A phenylalanine sits in a loop of this target, offering a binder both an aromatic ring to lean on and a backbone to pair with. The target is a DUF4388 domain-containing protein from an Acidobacteriota bacterium, possibly just one domain of it, and the binder is a nanobody. Every structure and outcome here comes from computation, not from experiment.

Target sequence: MELTPAQAAVLERFLKAGFKFVTLEHVERYLAIEKDGFVALLDPSDGRLNLFGQAGYRMGRGIGMLVESRAGKSFVWKSESVPATPQLVAAYEEFKAEVRGLLQPSRQ

Starting nanobody: DVQLVESGGGSVQAGGSLRLSCAASGKTSSLLLMGWFRQAPGKEREGVAAGATKFSLTYYADSVKGRFTVSLDNAENTVYLQMNSLKPEDTALYYCAAALTFTAGRLEPSNYDYWGQGTQVTVSS

Backbone model:
């Protein structure tokens, strides 16, 4: 896919912040960005990059979504789960905040 | 599961041009970067140029900007390096490399997963 200049600028901001781009199963229409095991999907369809859905935790080729049960919080992908310790949840919230910050237009 | 084959190396006089080619085969659909590296005798391998296979983005070492151009042919899974205004300092073994991830370290050898055997470029004064 070809990126617009605006999209390329956003991509470079993520790279400079230590993110990497990856290929994930069943989400090829989005740009998948990863840092510290967390993943967000960016929708390129309007000439910008917009957050699509909720961020998750990389589990093999997929994205585990955070769920809560009586036993606590876990990231779940299909039949797999990873317990979401308080430290992991805090890191997840920091990741989401960083992604939202990097998606905002630069003030230059 | 990815094989890279370089070609196009040779000897030229300073100021000359060469075009290197690198054909990728195997499980190439997961590749996100292809790049060129070089190693002169007694020196560490260094990044020269790289291109994102899924995007129209290219990256260059400062020493080659304006002289070298990397391009990708997605239909043929081939990356090219057009080398113009060659200098004796460009003499090296040139390697093609490919990566499964796309990071800021696009000219860092440690970020690349697959490597070719290399093709010699010799530039005489």
């Amino acid at each position: 896919m070809e990126l617009t200049p605006a999209q390329a600028a956003v991509l470079e901001r993520f790279l400079k912040a230590g993110f990497k781009f990856v290929t994930l199963e069943h989400v090829e229409r989005y740009l998948a960005i990863e840092k510290d095991g967390f993943v967000a999907l960016l929708d390129p369809s309007d000439g910008r990059l917009n957050l699509f859905g909720q961020a998750g935790y990389r589990m093999g080729r997929g994205i585990g979504m955070l769920v809560e049960s009586r036993a606590g919080k876990s990231f779940v992908w299909k039949s797999e789960s990873v317990p979401a310790t308080p430290q992991l949840v805090a890191a997840y919230e920091e990741f989401k905040a960083e992604v939202r910050g990097l998606l905002q237009p630069s003030r230059q | 599961d990815v094989q890279l084959v370089e070609s196009g190396g040779g000897s030229v006089q300073a100021g000359g041009s060469l075009r290197l080619s690198c054909a990728a085969s195997g499980k190439t659909s997961s590749l996100l970067l292809m790049g060129w590296f070089r190693q002169a005798p007694g020196k560490e391998r260094e990044g020269v140029a790289a291109g994102a296979t899924k995007f129209s983005l290219t990256y260059y070492a400062d020493s080659v900007k304006g002289r070298f151009t990397v391009s990708l042919d997605n239909a043929e899974n081939t990356v090219y390096l057009q080398m113009n205004s060659l200098k004796p300092e460009d003499t090296a073994l040139y390697y093609c490399a490919a990566a499964l991830t796309f990071t800021a370290g696009r000219l860092e050898p440690s970020n690349y997963d697959y490597w070719g055997q290399g093709t010699q470029v010799t530039v005489s004064s």

Numbering runs sequentially along each chain, not by an antibody scheme. At the start, the nanobody's CDR1 meets target Val22, CDR2 covers the target's N-terminus and nearby helix, and CDR3 spans that helix and the loop holding Phe21. Every edit is to the nanobody, and each variant is built on the best design so far, the baseline.

## Positions 59, 102 and 104

Tyr59 hydrogen-bonds to target Glu12, Phe102 contacts target Leu11, Leu15 and Phe21, and Ala104 touches that same Leu15. What follows from Tyr59 to Arg, Phe102 to Gly and Ala104 to Val?

Prediction: Predicted affinity is far lower, and the complex cannot be modelled reliably. Losing the ring is a plausible cause, but the edits are not separated.

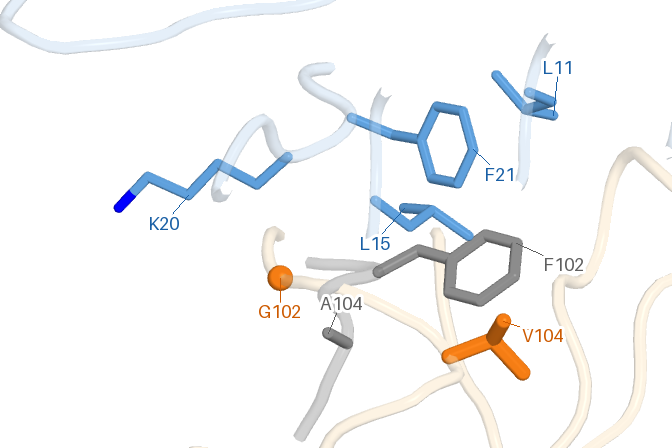
Phe102 to Gly and Ala104 to Val near target Leu11, Leu15 and Phe21, with old side chains gray, new ones orange and target residues blue. Throughout, dashed lines are the polar contacts of just the one model drawn; only those that persist from model to model count as bonds in the text.

## Position 32

In CDR1, Leu32 rests against target Val22. Does Leu32 to Ile matter?

Prediction: Predicted affinity is higher, and Ile32 joins the baseline. It reaches target Phe21 as well as Val22, suggesting that its shape fits this loop better.

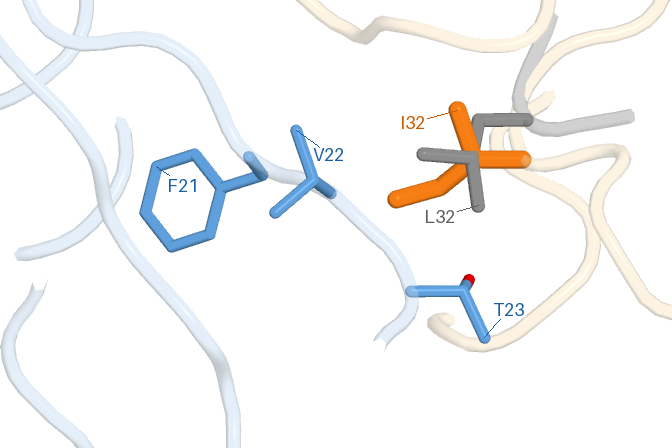
Leu32 to Ile beside target Phe21, Val22 and Thr23.

## Position 56

Ser56 in CDR2 only grazes target Met1 and Glu2. What about Ser56 to Thr?

Prediction: The variant has lower predicted affinity. Thr56 pairs backbones with target Met1 and leans on Glu2, gains that leave the drop unexplained.

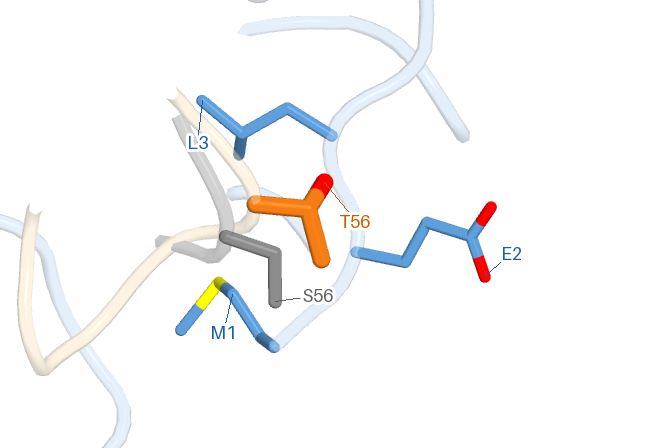
Ser56 to Thr beside target Met1, Glu2 and Leu3.

## Position 104

Ala104 in CDR3 sits against target Leu15. What does the extra bulk of Ala104 to Val do?

Prediction: Predicted affinity is about the same, so alanine stays. Valine keeps the contact, while the binder's Ser56 gains a hydrogen bond and Tyr59 loses one.

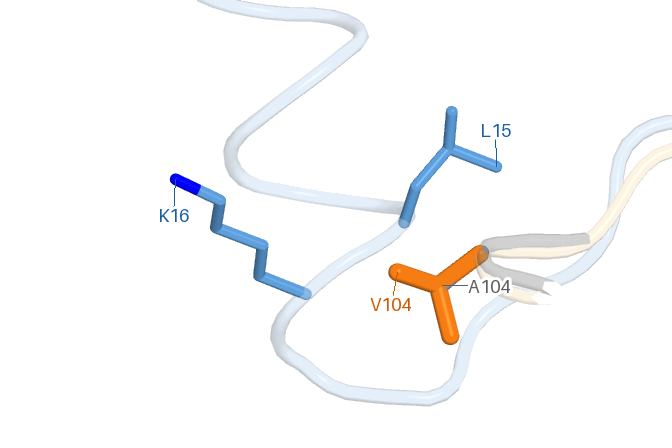
Ala104 to Val near target Leu15 and Lys16.

## Position 103

Thr103 lies against target Lys20. How does Thr103 to Tyr fare?

Prediction: Far lower predicted affinity results. Tyrosine still touches Lys20, but the binder's Phe102 loses target Leu11, so the large ring may displace CDR3.

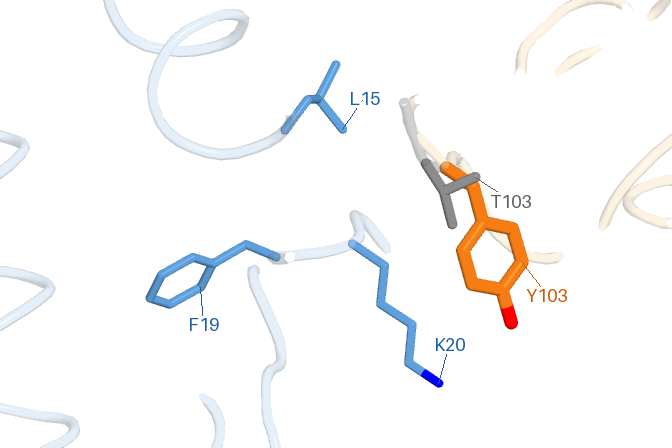
Thr103 to Tyr near target Leu15, Phe19 and Lys20.

## Position 100

Leu100 in CDR3 just brushes target Phe21. Does Leu100 to Met make a difference?

Prediction: Predicted affinity hardly moves, and leucine stays. Methionine merely skims target Phe21, Val22 and Thr23, as might be expected at the interface's rim.

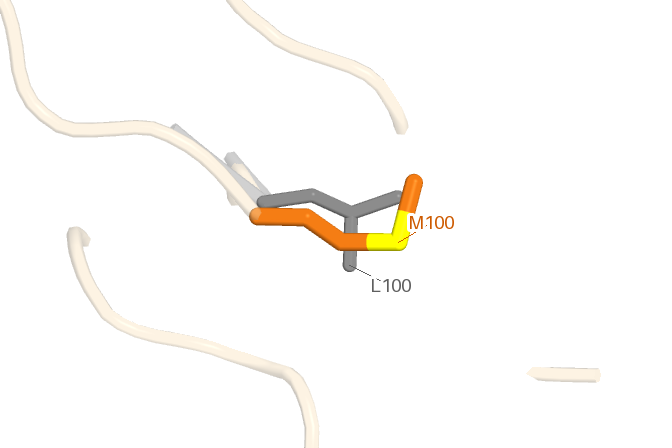
Leu100 to Met, with no target residue close enough to draw.

## Position 31

The binder's Leu31 lightly touches target Thr23. What comes of Leu31 to Ile?

Prediction: With predicted affinity essentially level, the baseline stands. Isoleucine makes no lasting contact, so that light touch probably contributes little.

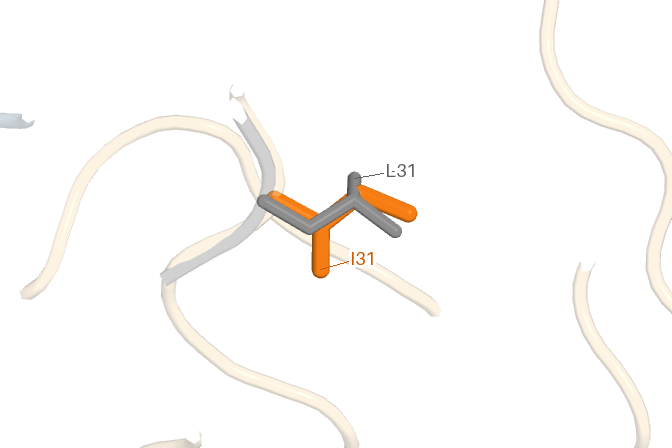
Binder Leu31 to Ile, with no target residue in drawing range.

## Position 106

Arg106 in CDR3 forms a salt bridge with Glu12 on the target's helix. What happens with Arg106 to Asn?

Prediction: Predicted affinity is lower. The shorter, neutral asparagine loses touch with the target, which suggests the charge pair matters.

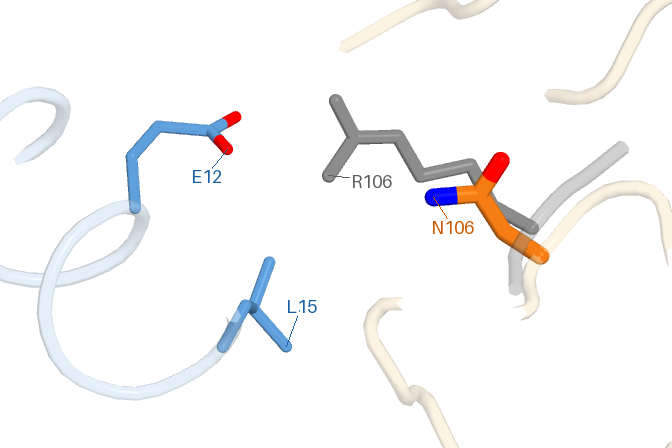
Arg106 to Asn near target Glu12 and Leu15.

## Positions 56 and 101

Ser56 skims the target's N-terminus, and Thr101 started out against target Lys20. How do Ser56 to Thr and Thr101 to Tyr combine?

Prediction: The pair gives lower predicted affinity. Tyr101 covers target Lys20 and Val22, and Thr56 bonds to the backbone of target Met1 and Leu3, but the binder's Thr103 leaves Lys20. Thr56, unfavorable alone, is the likelier cause.

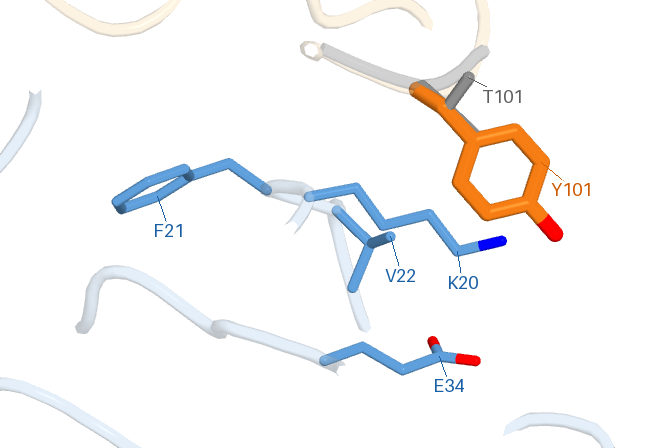
Thr101 to Tyr near target Lys20, Phe21 and Val22.

## Positions 100, 102 and 110

Leu100 brushes target Phe21, Phe102 contacts target Leu11, Leu15 and Phe21, and Ser110 has no steady partner. What about Leu100 to Lys, Phe102 to Leu and Ser110 to Glu?

Prediction: Predicted affinity is higher, and all three carry forward. Leu102 keeps target Leu15 and the backbone bond to Phe21, so a ring appears unnecessary. Lys100 stays peripheral and Glu110 unengaged, and the contacts do not explain the gain.

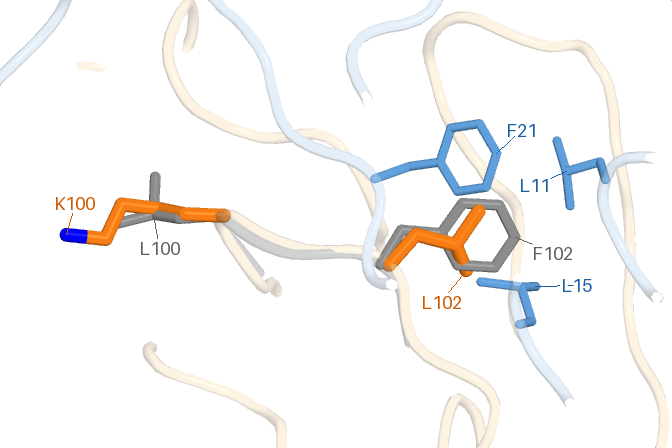
Phe102 to Leu and Leu100 to Lys near target Leu11, Leu15 and Phe21.

## Positions 32, 55 and 106

Ile32 touches target Phe21 and Val22, Phe55 nestles among target Leu3, Leu11, Phe21 and Leu31, and Arg106 pairs with target Glu12. What do Ile32 to Gln, Phe55 to Arg and Arg106 to Asn bring?

Prediction: Together they leave predicted affinity far lower. Gln32 adds hydrogen bonds, but Arg55 retains only target Leu3 and the salt bridge disappears. Putting a charge in a hydrophobic patch probably compounds the loss of Arg106.

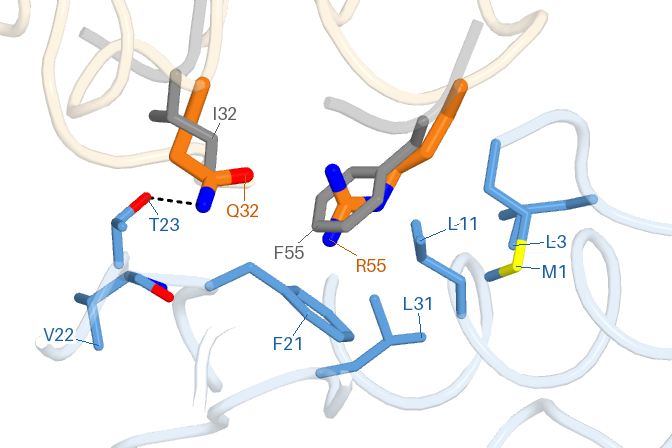
Phe55 to Arg and Ile32 to Gln among target Leu3, Leu11, Phe21 and Val22.

## Position 101

Thr101 now rests on target Val22. What does Thr101 to Tyr do alone?

Prediction: Little changes in predicted affinity, and threonine stays. Tyrosine adds target Lys20, but losses elsewhere, including the bond from binder Tyr59 to target Glu12, may offset that.

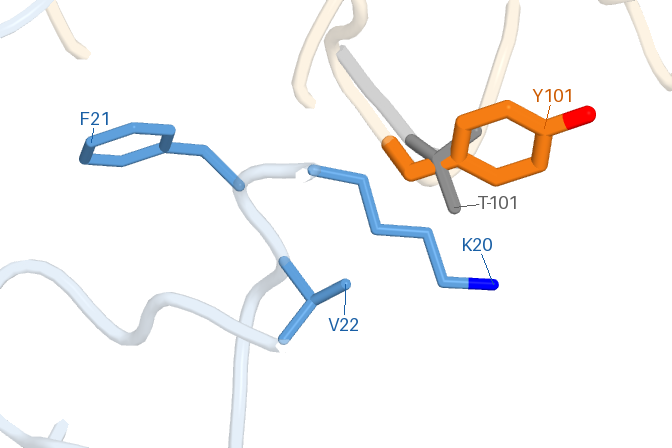
Thr101 to Tyr beside target Lys20, Phe21 and Val22.

## Position 32 again

Ile32 lies against target Phe21 and Val22. How does a small polar replacement, Ile32 to Ser, fare?

Prediction: Higher predicted affinity makes this the baseline. Serine keeps target Phe21 and hydrogen-bonds to Thr23, while the binder's Lys54 also settles onto Phe21. A compact polar group seems to suit this spot.

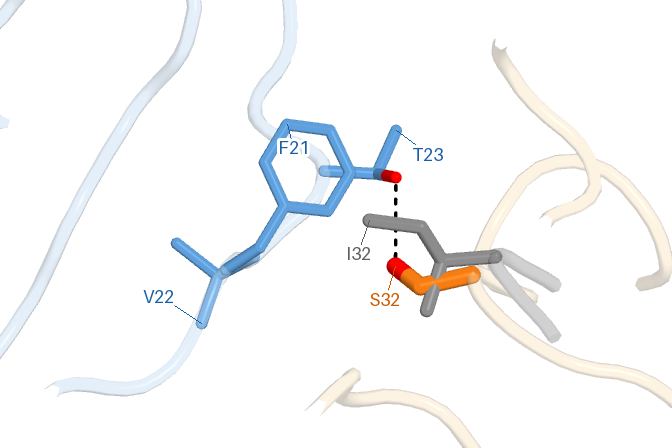
Ile32 to Ser beside target Phe21, Val22 and Thr23.

## Position 104 again

Ala104 still touches target Leu15. What does Ala104 to Val do on this baseline?

Prediction: Again predicted affinity is about level, and alanine remains. Valine also reaches target Lys16, apparently to little benefit.

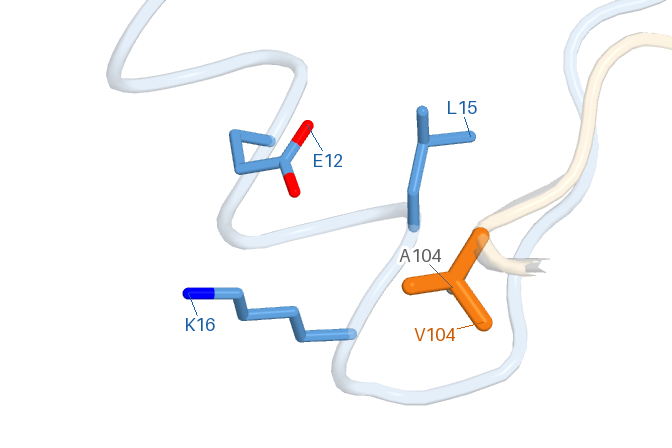
Ala104 to Val near target Glu12, Leu15 and Lys16.

## Positions 31 and 57

The binder's Leu31 grazes target Thr23, and Leu57 in CDR2 skims target Leu3, Ala8 and Leu11. What follows from Leu31 to His with Leu57 to Trp?

Prediction: Predicted affinity is much lower. His31 stays marginal, while Trp57 spreads over target Leu11, Glu12, Leu15 and Phe21. It may crowd its neighbors, since binder Ser32 and Lys54 both lose Phe21 and Lys54 loses its bond to target Met1, though histidine could share the blame.

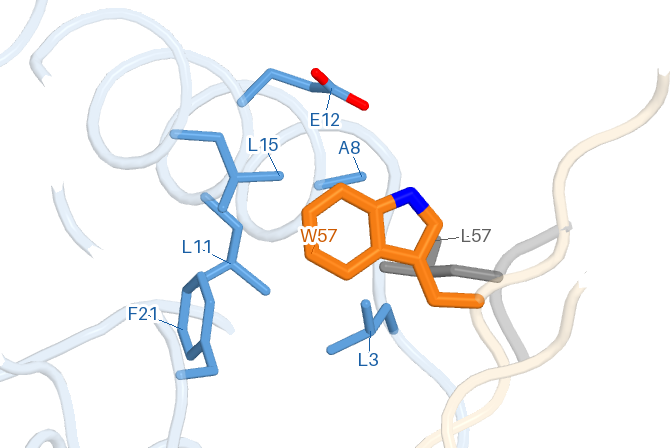
Leu57 to Trp near target Leu11, Glu12, Leu15 and Phe21.

## Positions 29 and 101

Ser29 in CDR1 brushes target Thr23, and Thr101 now contacts target Lys20 and Val22. What about Ser29 to Gly with Thr101 to Tyr?

Prediction: Predicted affinity comes out higher, and both edits are kept. Their contact partners are unchanged and offer no explanation. Glycine may let CDR1 relax, but neither edit is tested alone on this baseline.

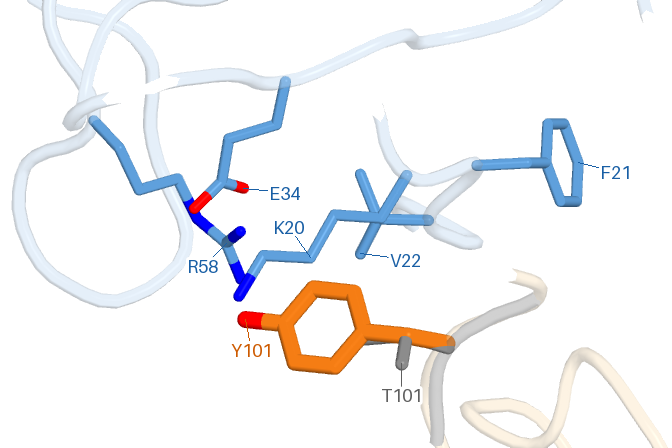
Thr101 to Tyr near target Lys20, Val22, Glu34 and Arg58.

## Position 31 again

The binder's Leu31 now hydrogen-bonds through its backbone to target Thr23. Does Leu31 to Lys matter?

Prediction: This variant's predicted affinity is far lower. Lys31 has no stable contact, and the binder's Ser32 and Lys54 each lose an interaction with Thr23. Leucine may help hold CDR1 in shape.

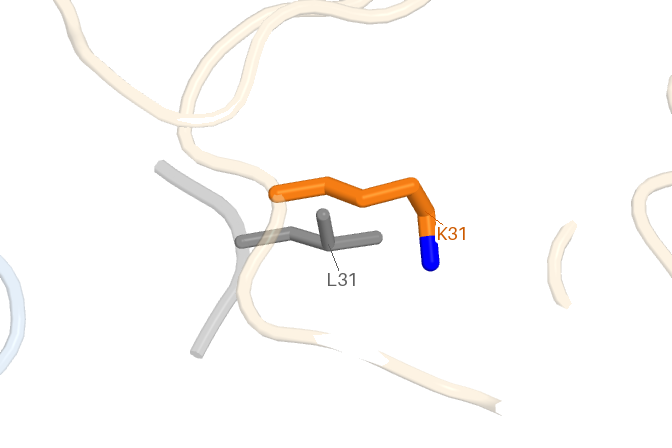
Binder Leu31 to Lys, with no target residue near enough to show.

## Positions 101 and 103

Tyr101 covers target Lys20 and Val22, and Thr103 shares that lysine. How do Tyr101 to Trp and Thr103 to Val fare?

Prediction: Predicted affinity ends up far lower, so neither is kept. Both retain their partners, leaving the cause unclear. Since tyrosine at 103 also fares badly, threonine's small polar side chain may matter there.

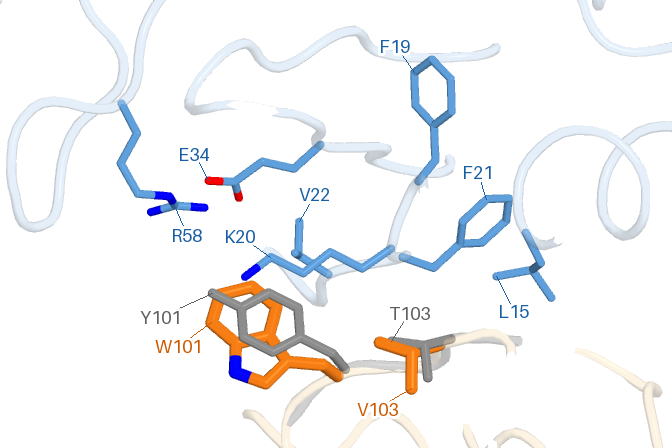
Tyr101 to Trp and Thr103 to Val near target Phe19, Lys20 and Val22.

## What this target wants

The best design carries Ser29 to Gly, Leu32 to Ser, Leu100 to Lys, Thr101 to Tyr, Phe102 to Leu and Ser110 to Glu. Its predicted affinity is far higher than the starting nanobody's, and its interface is modelled with confidence.

Final nanobody: DVQLVESGGGSVQAGGSLRLSCAASGKTGSLSLMGWFRQAPGKEREGVAAGATKFSLTYYADSVKGRFTVSLDNAENTVYLQMNSLKPEDTALYYCAAAKYLTAGRLEPENYDYWGQGTQVTVSS

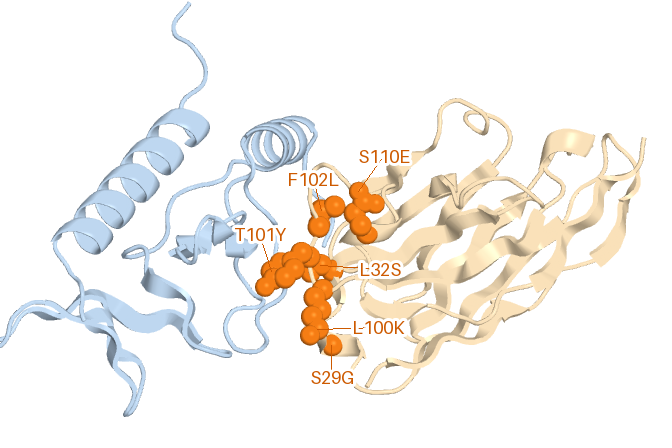
The final complex, with the target pale blue, the binder pale orange and side chains that differ from the start as orange spheres.

The predictions favor hydrophobic side chains around target Phe21 and the nearby leucines, supplied by the binder's Phe55 and Leu102, with alanine or valine at 104. Backbone bonds tie binder Lys54 to target Met1 and binder Leu102 to target Phe21. Around that core, they favor a small polar residue at 32 for target Thr23, arginine at 106 for target Glu12, and threonine at 103 with tyrosine or threonine at 101 over target Lys20.

They disfavor lysine at binder position 31, threonine at 56, tyrosine at 103 and losing the salt bridge. Arginine at 55, glycine at 102 and tryptophan at 57 or 101 also look risky, though each appears only alongside other edits. Extra contacts alone are a poor guide, as several larger side chains touch more of this target without raising predicted affinity.